Mutations in a minibinder against an RNA polymerase sigma-70 factor

The target, an RNA polymerase sigma-70 factor sequence from Prolixibacteraceae: MCCLEGNMADFEQKILNNLRRGDENSLRELFELYYKPLCLFALKFVDSIEQAEDIVQDTFINFWNSRSYNNIHSNIKAYLFSAVRNNALYAIRKESKFRFEEIDNHVQSLIEDELPEDELKNLKELLFKQIEQLPPKGREIFKAIVFENMKYREVAELYGISVNTVKTQYSRSLSKLREFLDVLILLFLP

The starting minibinder: NDDDEEEERMRRQAMMMIVESMMVIAAKSGGKAWTSEDILEFVRENGTPEDYEIAKRLIERYQ

Modelled complex:
């Protein structure tokens, strides 16, 4: 199968040029390349596979119909991920007021900072290391709930804390892990 | 009740975030980090039967 190493910037510029000429084949290529990664990304924000697919499909339809590709100077990948994130946040909540420009710049910076190939061999440990690096109390609460299938009240009794403390600590741990997984997905998807 | 349903949703969300991350790492590593079977076995060992069926559908759809 074809390897796209080192030529991704040229591929993206070729796609942009062809889209500006109205080439529907280039839209299909972009869709096939990014549909699955974008759906997996959307699942971080919405509750169902079907909703994630709807958001991604609507993003591509809007991208084509509005000719948004005319406003992209480089990095189509960063644009598409930002668009899906914004559409997903709009779908579940209206008050996601991170500045759109700041989000785009952050995503673009992450994608352009590629990891060395020899570090890819250690990715298995990276995921579980992040769980172990959670603050100690939040980590133990997260593990009890997620891996031991304990109810909040059972965890509260086990550690001698209130149910509200369990809920707060779990929510913080989940948010911290989600931030890591967002970065991981953006760094490792095409 | 509503609290029990919310707790289950929050727990499942965390498990699925882990599965998604395993799938991304598996794809990037060409299957060397985890195979699809490794991911499903992780869910079987650490999640619920419903978590397993959801993970199976994700893998079939997106790998």
């Amino acid at each position: 199968m074809c390897c796209l190493e080192g030529n991704m910037a040229d591929f993206e510029q070729k796609i942009l040029n062809n889209l500006r000429r109205g080439d529907e084949n280039s839209l299909r290529e972009l869709f096939e390349l990014y549909y699955k990664p974008l759906c997996l990304f959307a699942l971080k924000f919405v509750d169902s596979i079907e909703q994630a697919e709807d958001i991604v499909q609507d993003t591509f339809i809007n991208f084509w119909n509005s000719r948004s590709y005319n406003n992209i100077h480089s990095n189509i990948k960063a644009y598409l991920f930002s668009a899906v994130r914004n559409n997903a946040l709009y779908a579940i909540r209206k008050e996601s007021k991170f500045r759109f420009e700041e989000i785009d710049n952050h995503v673009q910076s992450l994608i352009e900072d590629e990891l060395p190939e020899d570090e890819l061999k250690n990715l298995k440990e990276l995921l579980f290391k992040q769980i172990e690096q959670l603050p100690p109390k939040g980590r133990e609460i997260f593990k009890a709930i997620v891996f031991e299938n304990m109810k909040y009240r059972e965890v509260a009794e086990l550690y001698g804390i209130s149910v509200n403390t369990v809920k707060t600590q779990y929510s913080r741990s989940l948010s911290k892990l989600r931030e890591f997984l967002d970065v991981l997905i953006l760094l490792f998807l095409p | 009740n509503d609290d029990d349903e919310e707790e289950e949703r929050m727990r499942r969300q965390a498990m699925m975030m882990i599965v998604e991350s395993m799938m991304v790492i598996a794809a990037k590593s060409g299957g060397k980090a985890w195979t699809s079977e490794d991911i499903l076995e992780f869910v079987r060992e650490n999640g619920t039967p419903e978590d397993y069926e959801i993970a199976k559908r994700l893998i079939e759809r997106y790998q």

The site was mostly helical and hydrophobic, lined by target residues such as L123, L127, F142, F147, L177 and F188, with charged groups including K124, K151 and R178 among them. All structures and outcomes here came from computer predictions assessed at the interface, and none was measured. Each mutant was compared with the reference, the best design so far, initially the starting binder.

The first mutant was M23S/Y62F. Binder M23, in helix 1, grazed target L40, while Y62, in helix 3, lay against target K36, C39, L40 and I49 and hydrogen-bonded to E53. Predicted binding was essentially unaffected, and the reference stayed. Neither new residue held a steady contact, while binder M22 gained target F128. The tyrosine's contacts may have been dispensable, or their loss offset.

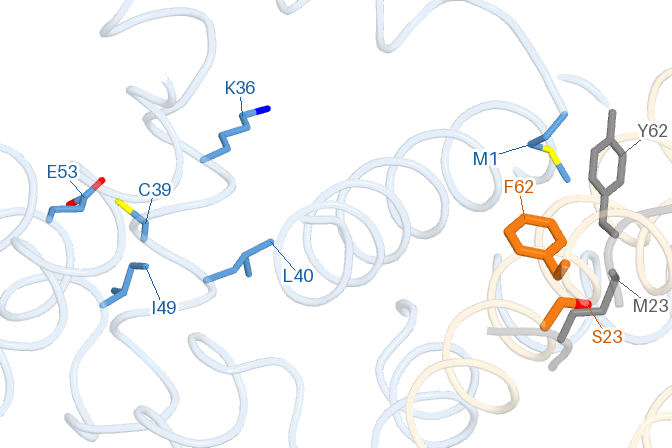
M23S/Y62F near target K36, L40, I49 and E53, with old side chains gray, new ones orange and target residues blue. In every panel, a dashed line is a polar contact in that particular model; the text counts only contacts that most of the models share.

I25Y replaced a helix 1 isoleucine nestled against target L123, L127 and L184. It seemed to hurt predicted binding badly. The binder could no longer be placed with confidence, so there were no new contacts to read. A rigid, polar-tipped ring probably fitted poorly among those leucines.

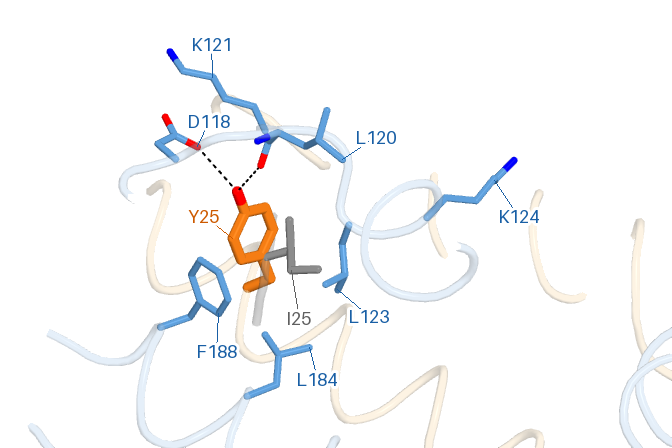
I25Y with target L120, L123, K124, L184 and F188.

E7K/Y62T changed binder E7, which touched target Y152 from helix 1 and hydrogen-bonded to its backbone, along with Y62 beside target L40 and E53. This mutant was predicted to bind far less readily, and no reliable pose emerged. Lysine cannot accept a hydrogen bond as glutamate can, a possible cause, although the two mutations were not separated.

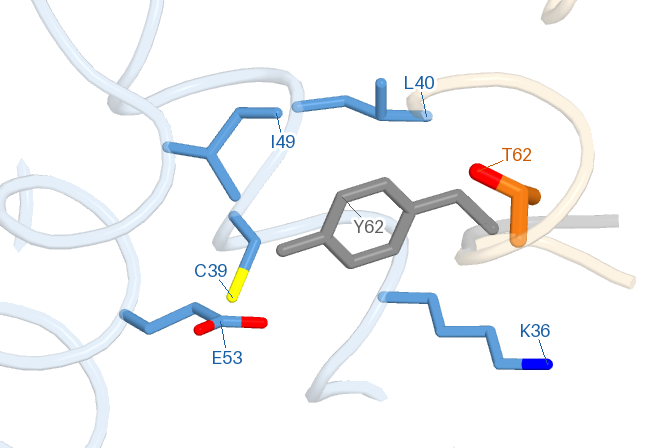
Y62T, laid onto the reference pose, near target K36, L40, I49 and E53.

R11M/K28M removed two positive charges from helix 1. Binder R11 had touched target I145 and hydrogen-bonded to N149, and K28 had rested on target F188. The pair disfavored binding in the prediction. M11 kept both neighbors without the hydrogen bond, while M28 reached target F81, F188 and L189 and made a backbone hydrogen bond with K77. The pose shifted, moving binder I18 from target F142 and F147 to L127 and L177, so the added contacts may have come at the expense of a better seating.

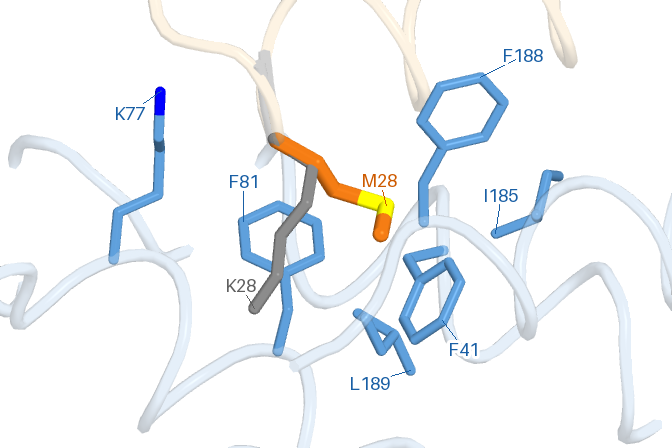
K28M near target K77, F81, F188 and L189, with the old binder laid onto the new pose.

E7D shortened the acidic side chain that bonded to the backbone of target Y152. After this mutation, the binder was expected to bind more loosely. D7 retained the bond and the packing, but binder R11 lost its hydrogen bond to target N149. Keeping hold with a shorter side chain perhaps strained the nearby geometry.

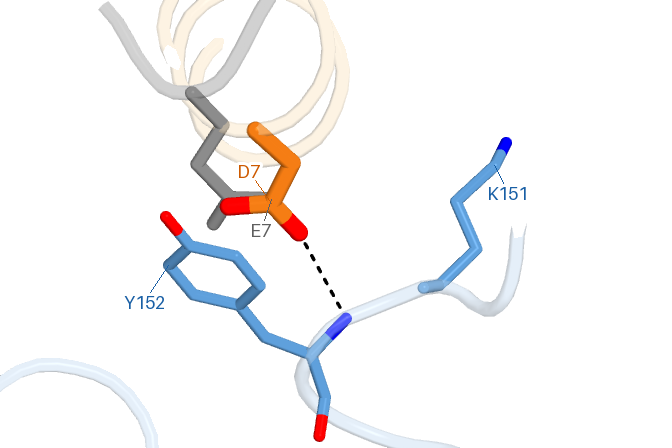
E7D beside target K151 and Y152.

A14F/A33T enlarged two binder alanines: A14, in helix 1 against target F142 and V146, and A33, in a loop just brushing target K124. Predicted binding was greatly diminished, and the model gave no trustworthy placement. Phenylalanine plausibly overfilled the space at position 14, though the threonine could have contributed.

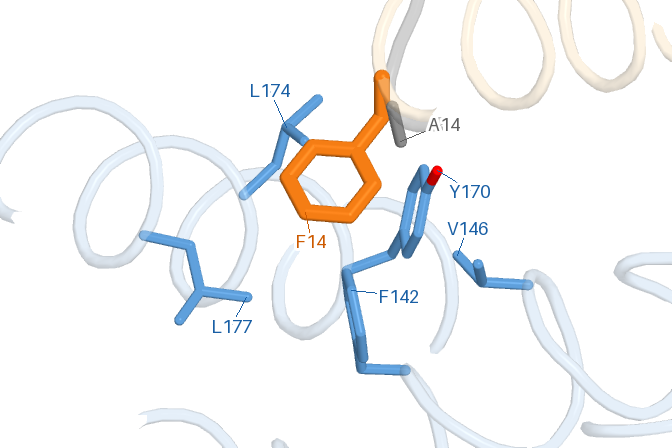
A14F among target F142, V146, Y170, L174 and L177.

Q13H/I25R altered binder Q13, which had no lasting target contact, and I25, among target L123, L127 and L184. The pair appeared very damaging to predicted binding, and the pose was again uncertain. Burying arginine's charge among leucines was the likelier problem, though Q13H was not tried alone.

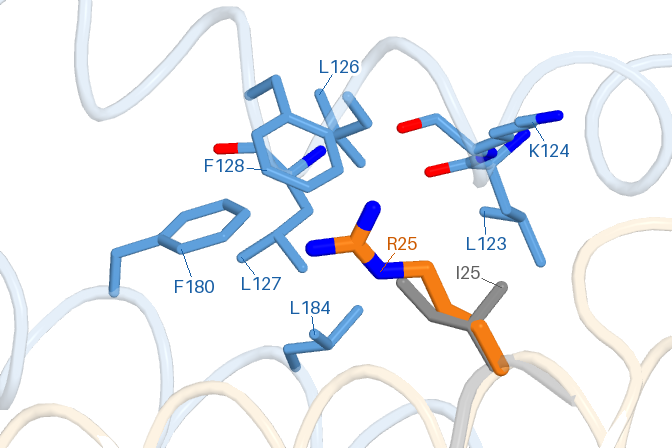
I25R, laid onto the reference pose, near target L123, L126, L127 and L184.

M17I changed a helix 1 methionine lying across target L174, L177, R178 and L181. The binder was now predicted to bind far more readily, and this mutant became the reference. I17 touched the same residues. Binder E7, Q13 and E20 gained target K151, L174 and L181, respectively, while binder S21 left L181. The shorter, less flexible isoleucine may have let the helix settle more snugly on this greasy patch.

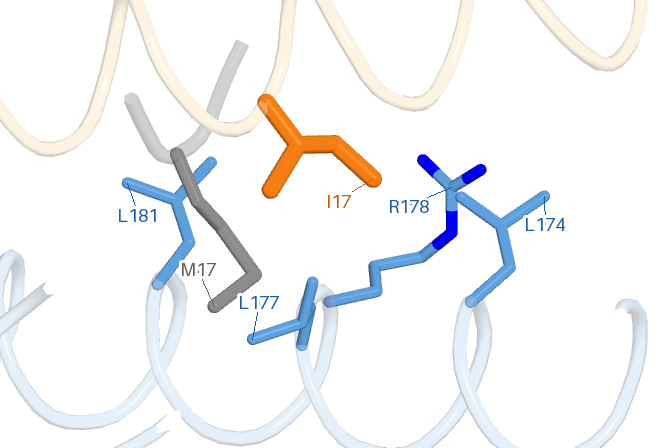
M17I against target L174, L177, R178 and L181.

E7L/S29H, built on M17I, replaced binder E7, now against target K151 and Y152, and S29, a helix 1 residue skimming target L120 and L123. The combination strongly disfavored modelled binding. L7 touched target I145, K151 and Y152 but lacked the backbone hydrogen bond, and H29 pressed on both target leucines. Meanwhile binder I18 lost target F142, and V24 lost target F188. Extra local packing apparently could not repay these losses.

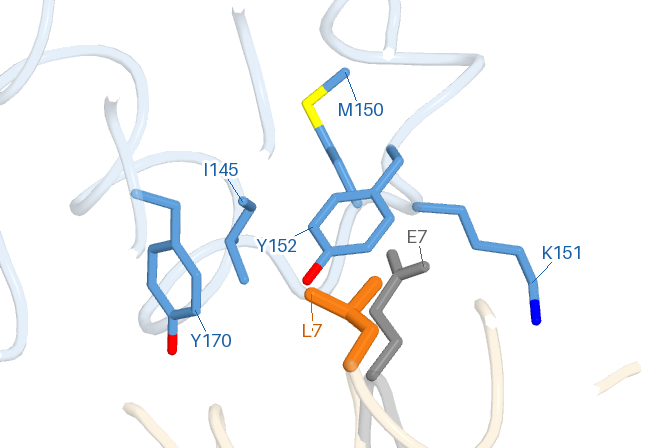
E7L near target I145, K151 and Y152, with the old binder laid onto the new pose.

K32Y/A33M altered the binder loop, where K32 leaned on target L120 and A33 on target K124. After these mutations, the binder was expected to bind much more loosely. Neither replacement kept a steady contact, and binder W34 traded target F128 for L123. The bulkier pair may have disturbed how the loop sat.

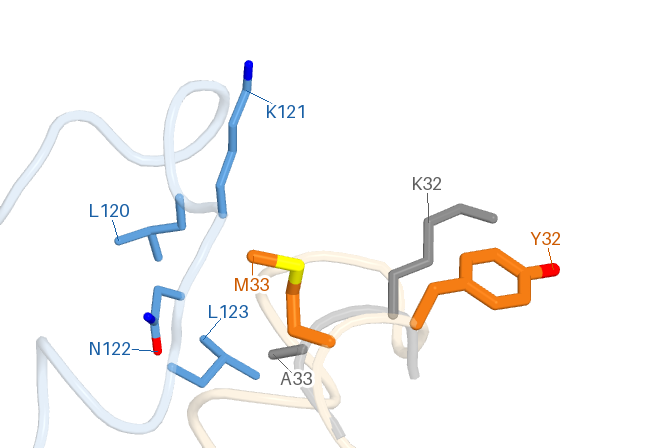
K32Y/A33M near target L120, K121 and L123, with the old binder laid onto the new pose.

W34Y/N46Y changed binder W34, in the loop against target K124 and F128, and N46, in helix 2 against target F147. Predicted binding was enhanced, and both mutations joined M17I in the reference. Y34 gave up target F128 but stayed on K124 and hydrogen-bonded to its backbone, while Y46 lay against target F147. The new bond, the pairing of aromatic rings, or both could explain the gain.

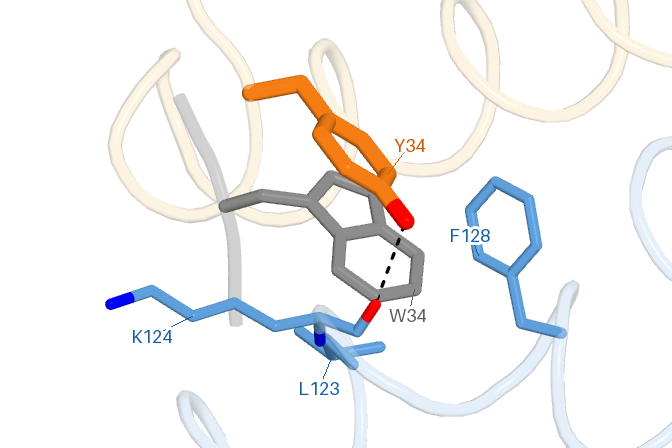
W34Y beside target L123, K124 and F128.

I25M/F42V replaced binder I25, by then touching target L123, L126 and L184, and F42, which spanned target F128 and F147 from helix 2. This seemed to hurt predicted binding severely. The pose shifted, M25 kept only target L126, and V42 merely brushed target K124 and L127. Both replacements were hydrophobic, which suggested that shape mattered at one or both positions.

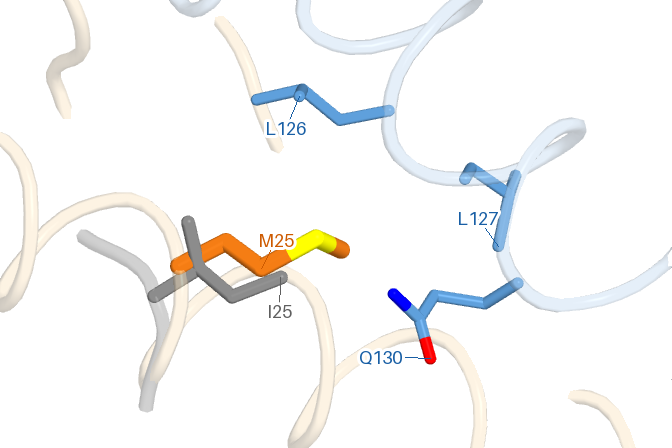
I25M near target L126, L127 and Q130, with the old binder laid onto the new pose.

A14G/E45K removed the methyl group of binder A14, which rested on target F142, and reversed the charge of E45, a helix 2 residue with no steady target partner. The binder was predicted to bind more readily, and both mutations entered the reference. G14 only grazed target F142, V146, Y170 and L174, but binder R11 gained a backbone hydrogen bond with target Y170, and I18 reached target I131. Glycine usually costs helix stability, yet here it may have allowed a closer approach. A longer-range effect of K45, still without a contact, remained possible.

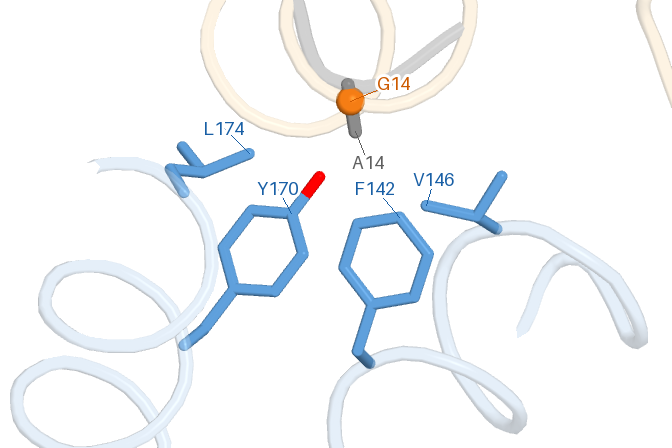
A14G near target F142, V146, Y170 and L174, with the old binder laid onto the new pose.

E20D/K28A shortened two helix 1 residues, E20 on target L181 and K28 on target L123 and F188. The pair had a roughly neutral influence on predicted binding and was not carried forward. D20 still met target L181 and A28 still met target F188, so long side chains seemed unnecessary there.

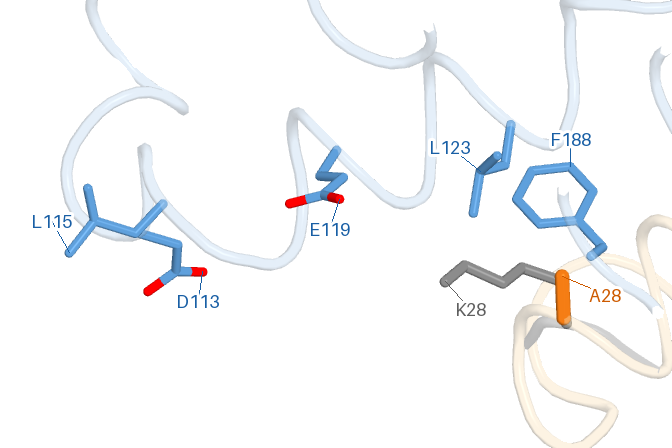
K28A near target E119, L123 and F188.

E20P/K32E changed binder E20, on target L181, and the loop's K32, on target L120. Afterward the binder was expected to bind more loosely. P20 kept its neighbor, but E32 had no steady contact and binder I18 lost target I131. Proline, lacking a backbone amide hydrogen, may have distorted helix 1, or the lost loop contact may have mattered.

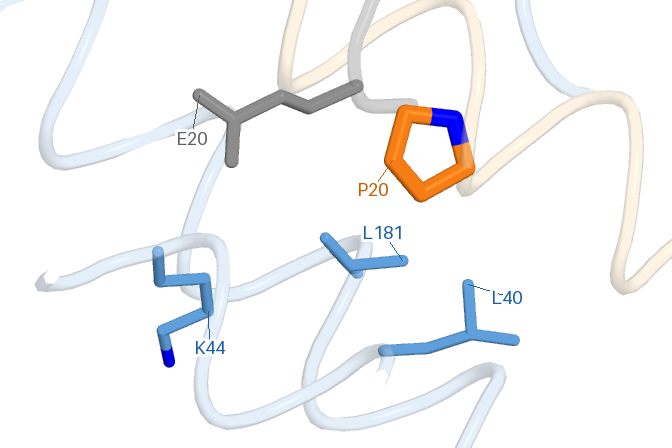
E20P near target L40, K44 and L181.

The best design overall, predicted to bind far better than the start, carried A14G/M17I/W34Y/E45K/N46Y: NDDDEEEERMRRQGMMIIVESMMVIAAKSGGKAYTSEDILEFVRKYGTPEDYEIAKRLIERYQ

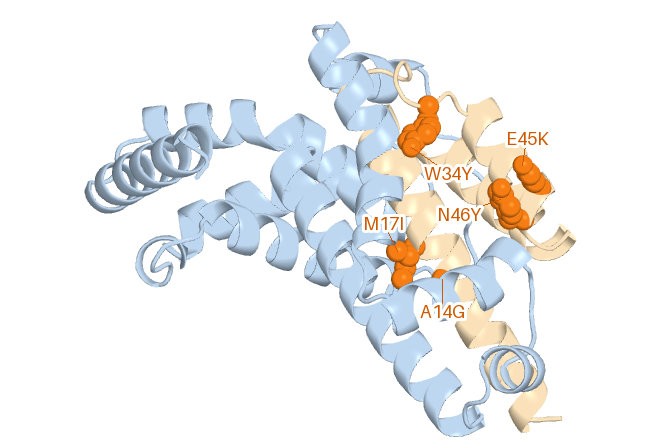
The final complex, with the target pale blue, the binder pale orange and side chains differing from the start as orange spheres.

Against this target, the predictions favored a closely fitted helix 1 with compact hydrophobic side chains: binder I17 on target L174 and L177, I18 on target L127, I131, F142 and F147, V24 near target F188, and I25 on target L123 and L184. Of the gains, only isoleucine at 17 was isolated. The predictions also favored glutamate at binder position 7, bonded to the backbone of target Y152, and a very small residue at 14. Aromatic residues supported the helix, with binder Y34 on target K124 and binder F42 and Y46 on target F147, while positions 20, 23, 28 and 62 tolerated some substitution.

The predictions argued directly against tyrosine at binder position 25 and aspartate at 7. With less certainty, because the mutations came in pairs, they argued against other replacements at those two positions, bulk at 14 or in the loop at 32 and 33, a smaller residue at 42, and proline within helix 1. Extra contacts in one place were of little predicted use when the rest of the helix lost its fit.